Nanobody variants against the molybdopterin synthase sulfur carrier subunit

How does a binder grip a surface that mixes small hydrophobic side chains with charged residues and exposed backbone? That was the problem posed by this largely helical site on the molybdopterin synthase sulfur carrier subunit from Actinomycetes.

The target sequence was: MSDAPAEPAGMQVTVRYFAAACAAAGAESETVVVPAGTTVAGLVDRLAVRGTRLATVLSRCSYLRGGIAVRDGATALRPGDTVDVLPPFAGG

The starting nanobody, our first template, was: QVQLVESGGGMVQPGGSLRLSCAASGFTFSESLMSWVRRAPGKGPEWVSVISSAGDATSYADSVEGRFTISRDNAKNTLYLQMNSLKPEDTALYYCARWAIGESGTKVYWGQGTQVTVSS

Backbone model:
Amino acid sequence: MSDAPAEPAGMQVTVRYFAAACAAAGAESETVVVPAGTTVAGLVDRLAVRGTRLATVLSRCSYLRGGIAVRDGATALRPGDTVDVLPPFAGG
Amino acid sequence: QVQLVESGGGMVQPGGSLRLSCAASGFTFSESLMSWVRRAPGKGPEWVSVISSAGDATSYADSVEGRFTISRDNAKNTLYLQMNSLKPEDTALYYCARWAIGESGTKVYWGQGTQVTVSS
């Protein structure tokens, strides 16, 4: 009866924001704790719900996981992963 | 095929209320982040509100916080925006928006929008 329940399954991932995403997030990076099994899409959803300025930028971004382009948002994250948030650049 | 159909707009006096609806089809609504975006005359799009797939987390633009409430009914594949204390500056075409991450990054889907006009 004295044992605490097991800690909910969760993992830390690092999010790095570049260019306009950094400006919108107000930080160059952050650590986010997500449930085990969370996908890249799930992570992005959690970021977007934080604020509409960040959501605006994220709606046009691409993402890297561990330096590798994310081509399917259903890609699962692993503990300690780094996700890079890459907005498009206005180049003309 | 993704379809989003907004409704519930209309003409209302300042201080009034409206409730917008968005009927969604062609994707798994209950697993999608949803949002409302508005476009006022002569202005670019503004992301008004965002809601998580489960409906348990929301965010709002500063200009509408405390006045607008986003919600969803995943059993009916419907997104809502309750708009209270409406102001003339809320006049805009309001769109329901759905996101997807694919091979070319994020793509956003939205419908034709529903017009909200706030004037005395």

Each mutant was compared with the template, the best design up to that point. Numbering runs sequentially along each chain, not by an antibody scheme. All structures and effects here were computed, and none was tested at the bench.

1. Against the target, W99->I in CDR3 made for a worse predicted binder. The tryptophan had rested against the target's A48, A55 and S59, and with isoleucine the nanobody could not be placed reliably. A smaller, branched side chain probably covered that patch less well than a flat ring.

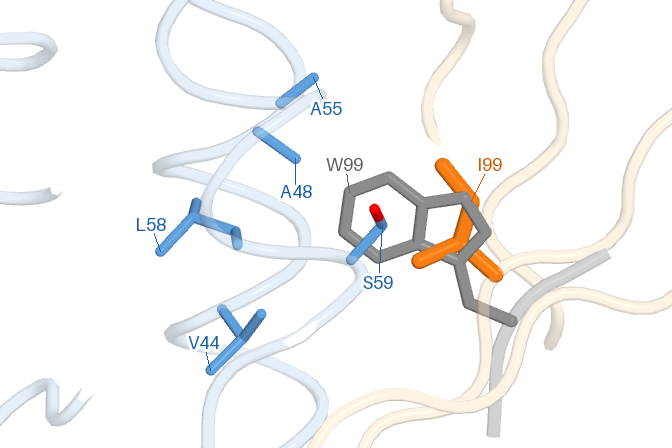
W99->I laid onto the template's pose, with the old side chain gray, the new one orange, and target V44, A48, A55, L58 and S59 blue. Here and below, any dashes link polar atoms that lie close in one sampled model; the discussion ignores those that don't recur across predictions.

2. In the mutant combining L33->V in CDR1 with E103->Q in CDR3, the modelled interaction was weakened. L33 had leaned on target D45, while E103 had shared a backbone hydrogen bond with target R71. No dependable complex emerged, and neither change could be blamed alone.

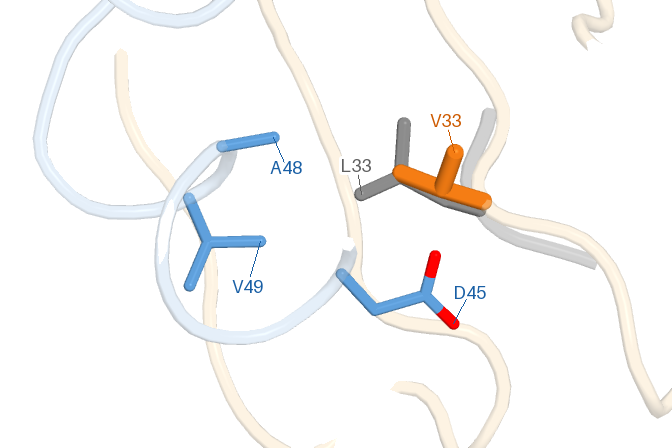
L33->V beside target D45, A48 and V49.

3. With I101->E in CDR3, the nanobody was expected to bind less avidly. The isoleucine had nestled against target V44, Y63 and G73, its backbone bonded to that of G73. The mutant's position was uncertain, but putting a charge against these nonpolar surfaces was plausibly costly.

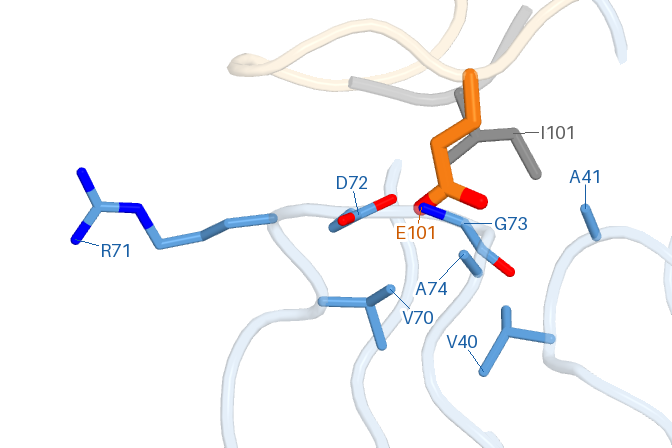
I101->E laid onto the template's pose, near target A41, V70, D72 and G73.

4. The change L33->F made for a poorer binder in the prediction. Leucine's contact with target D45 gave way to an unresolved arrangement, perhaps because a rigid ring needed more room than the helix left it.

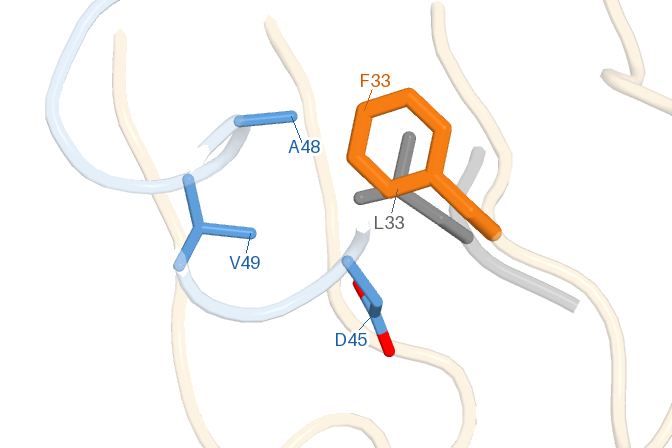
L33->F beside target D45, A48 and V49.

5. In the G102->P mutant, the computed interaction was weakened. This CDR3 glycine had only grazed target V70 and R71, yet proline left no convincing binding mode. It may have distorted the loop between I101 and E103, both of which bonded to the target's backbone.

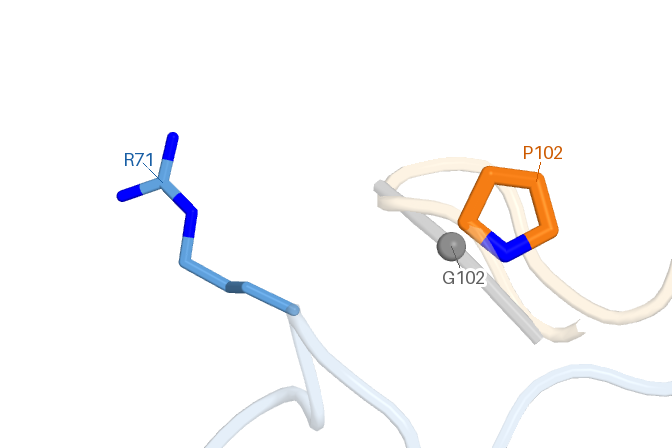
G102->P near target R71.

6. With L33->N and, in CDR2, T58->A, the nanobody was predicted to bind far more avidly. Asparagine kept the contact with target D45 and added a hydrogen bond to its backbone, something leucine's side chain cannot do. Binder position 58 merely brushed target V49 before and after. The contacts pointed toward position 33, but neither change was tried alone, so the credit belonged to the pair. This mutant became the template.

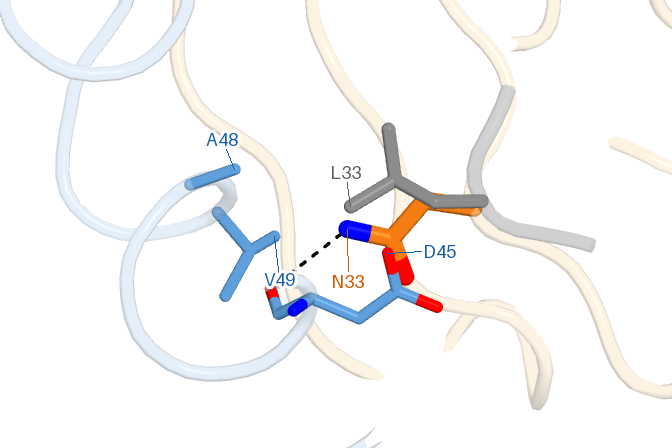
L33->N beside target D45, A48 and V49.

7. Together, N33->Y and G102->Y made for a much worse predicted binder. N33 had hydrogen-bonded to target D45, and G102 had skimmed target V70, R71 and D72. With two tyrosines, no trustworthy complex was found. Either ring, or both, could have crowded the interface.

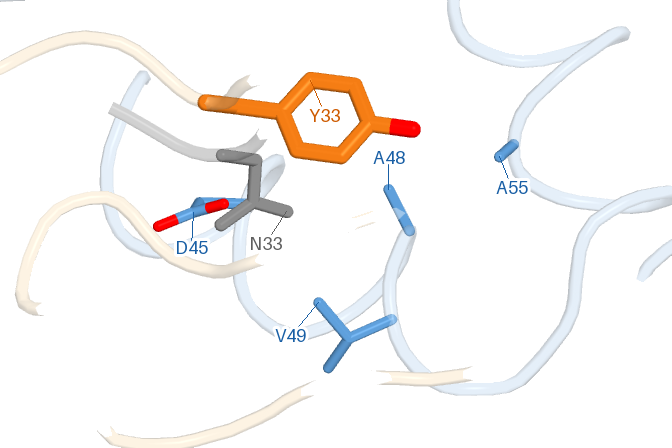
N33->Y beside target D45, A48, V49 and A55.

8. In the W99->N mutant, the modelled interaction was greatly weakened. The template's tryptophan spanned target V44, A48, A55, L58 and S59, and without it the nanobody had no settled placement. A short, polar amide seemed a poor match for this broad, mostly hydrophobic patch.

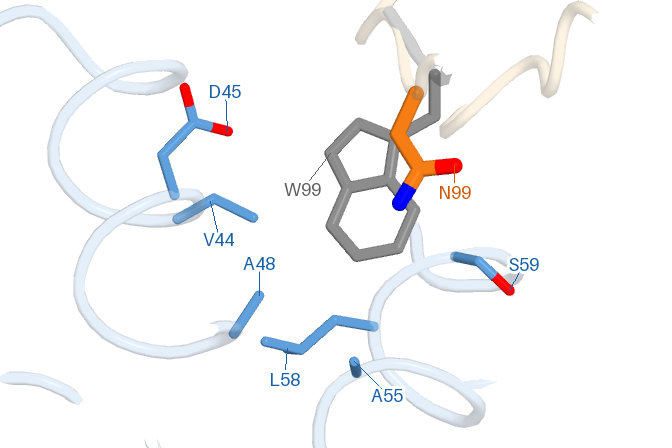
W99->N among target V44, D45, A48, A55, L58 and S59.

9. With N33->A, the nanobody was expected to bind more avidly. Alanine still lay against target D45 and hydrogen-bonded to it through its own backbone, so the amide was dispensable. Binder S52 gained contact with target V49, although binder S59 lost a hydrogen bond to the backbone of target R50, and binder V108 eased off target S59. The smaller side chain may have let the helix seat more comfortably. Alanine was carried into the template.

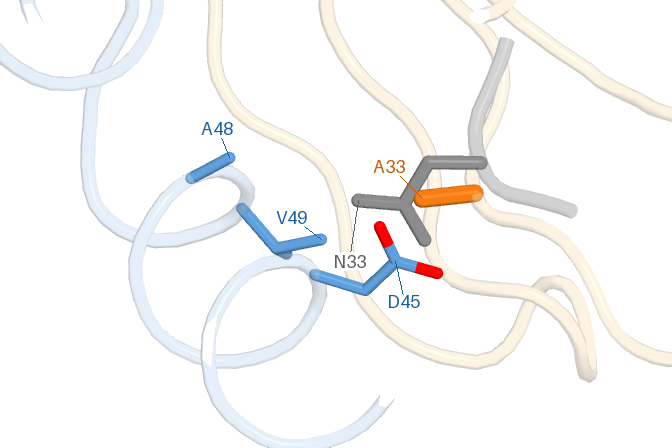
N33->A beside target D45, A48 and V49.

10. The change S59->D, in the binder's CDR2, made for a far worse predicted binder. The serine had hydrogen-bonded to the backbone of target V49 and touched target G51, whereas aspartate gave no reliable pose. A carboxylate cannot donate a hydrogen bond, and it probably sat badly near the carbonyls at the helix's end.

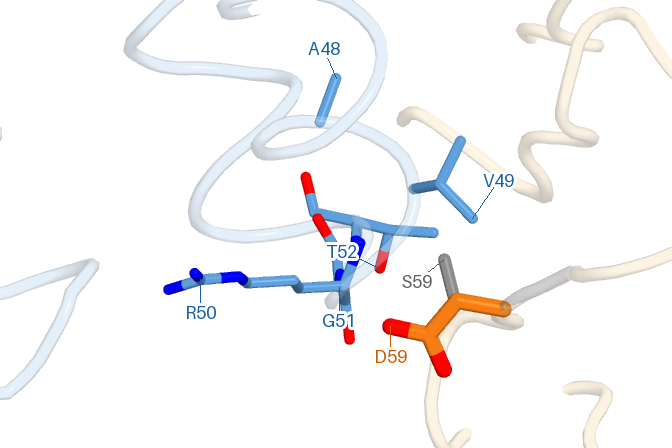
Binder S59->D laid onto the template's pose, near target V49, R50 and G51.

11. In the T28->D mutant, the computed interaction was essentially preserved. Neither residue at this CDR1 position made lasting contact with the target, which likely explained why the charge was tolerated. Binder V108 regained its contact with target S59, without evident benefit, and the template kept T28.

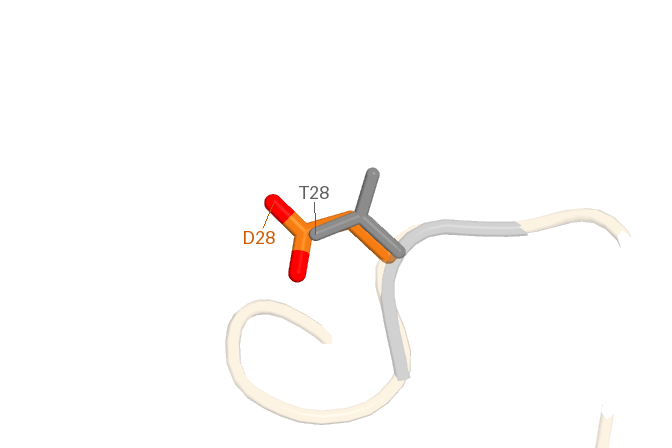
T28->D, with no target residue close enough to be drawn.

12. With the binder changes S59->Y and W99->T, much less avid binding was predicted. The serine had engaged target V49 and G51, while the tryptophan had covered its hydrophobic patch and, in this template, hydrogen-bonded to target D45. The mutant could not be positioned with confidence. Excess bulk at 59, the missing ring at 99, or both might have been responsible.

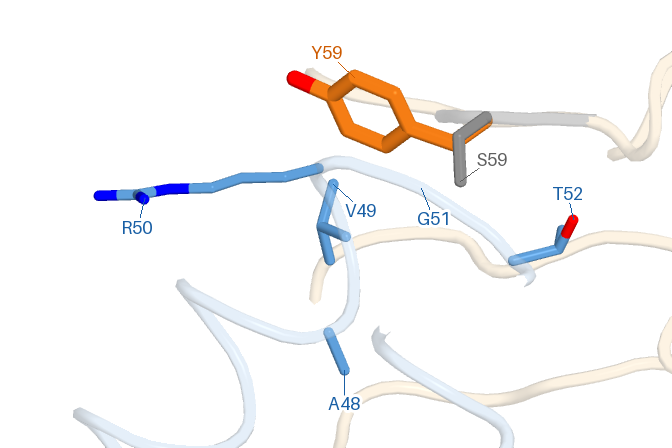
Binder S59->Y laid onto the template's pose, near target V49, R50 and G51.

13. Against the target, V50->L in CDR2 made for a much poorer modelled binder. Valine had fitted against target A48 and V49, but leucine yielded no well-defined complex. Since both are hydrophobic, the likely difficulty was shape, with a longer side chain entering an already snug space.

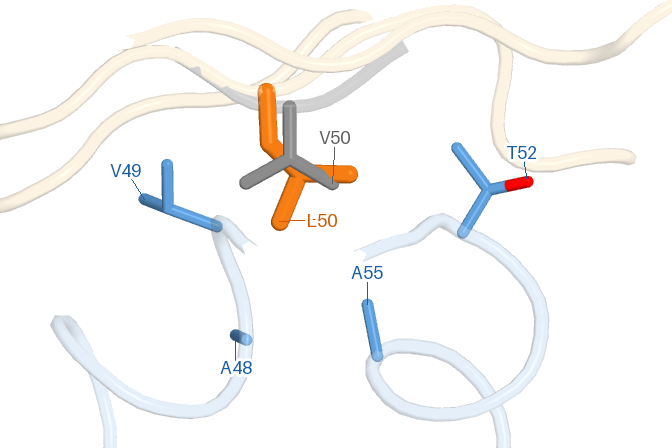
V50->L beside target A48, V49, T52 and A55.

14. In the V108->Y mutant, the predicted interaction was sharply weakened. This CDR3 valine had made only glancing contact with target S59, and tyrosine left the binding mode uncertain. So faint a contact did not explain the size of the loss, though the ring may have disturbed the loop.

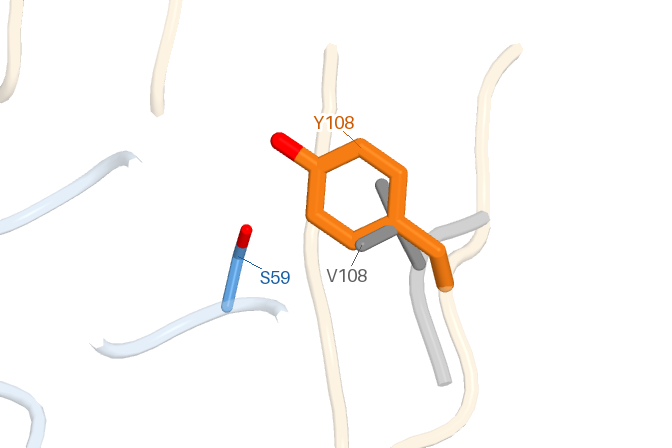
V108->Y near target S59.

15. With W99->F, the nanobody was expected to bind more avidly. Phenylalanine kept target A48, A55, L58 and S59 covered, while giving up V44 and the hydrogen bond to D45. Elsewhere, binder I101 reached target A41, binder T106 gained a hydrogen bond to target Y63, and binder V108 settled onto target S59. A more compact ring apparently supplied the flat face that isoleucine, asparagine and threonine lacked, while letting the rest of CDR3 fit better. This mutant became the template.

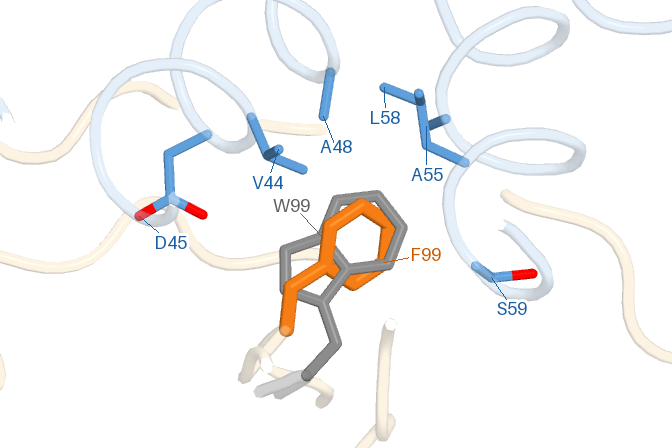
W99->F among target V44, D45, A48, A55, L58 and S59.

16. The change G102->Q made for a worse predicted binder. Glycine had lightly touched target V70, R71 and D72. Glutamine brushed only V70 and R71, and the hydrogen bond from binder T106 to target Y63 disappeared. Alongside the proline and tyrosine mutants, this suggested that the loop needed glycine's flexibility or small size, and the template kept G102.

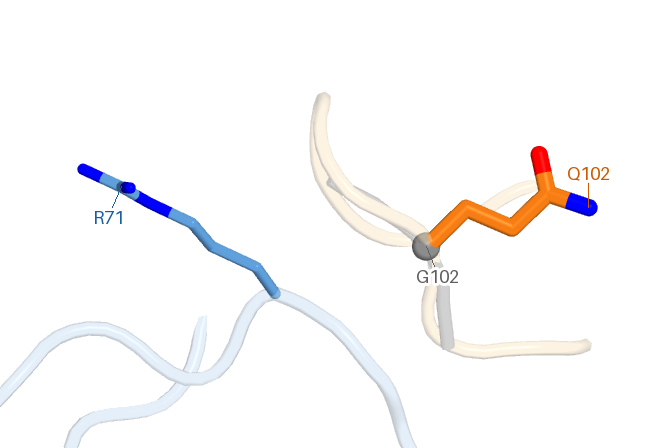
G102->Q near target R71.

The best design overall was mutant 15, which carried L33->A, T58->A and W99->F. It was predicted to bind far better than the start, with a confidently modelled interface.

Its sequence was: QVQLVESGGGMVQPGGSLRLSCAASGFTFSESAMSWVRRAPGKGPEWVSVISSAGDAASYADSVEGRFTISRDNAKNTLYLQMNSLKPEDTALYYCARFAIGESGTKVYWGQGTQVTVSS

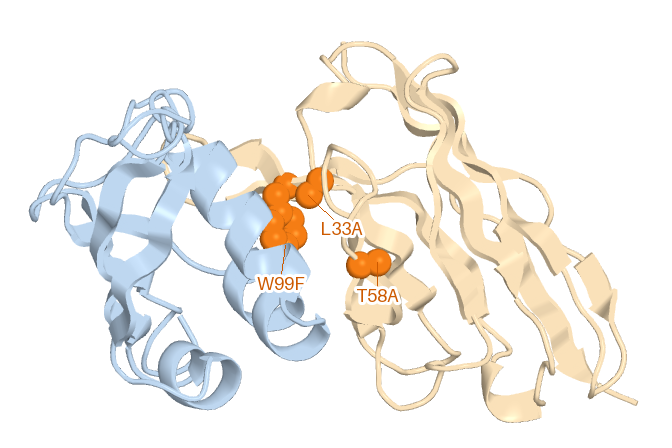
The whole final complex, with the target pale blue, the binder pale orange and the side chains that differ from the start as orange spheres.

So what did this target want from a binder? In CDR3, the predictions favored an aromatic ring at 99, phenylalanine ahead of tryptophan, over target A48, A55, L58 and S59. They favored hydrophobic I101 against target A41, V44 and Y63, with glycine next to it at 102. Backbone hydrogen bonds tied binder I101, E103 and T106 to target G73, R71 and C61, respectively.

Along the target's helix from D45 to V49, the predictions favored compact binder residues: alanine at 33, valine at 50 and a hydrogen-bonding serine at 59. Framework W47 lay against the neighboring helix but, like T106, was never varied, and the contribution of binder A58 was never isolated. The predictions argued against negative charge at binder positions 59 and 101, extra bulk at 33, 50 and 108, replacing G102, and giving up the ring at 99.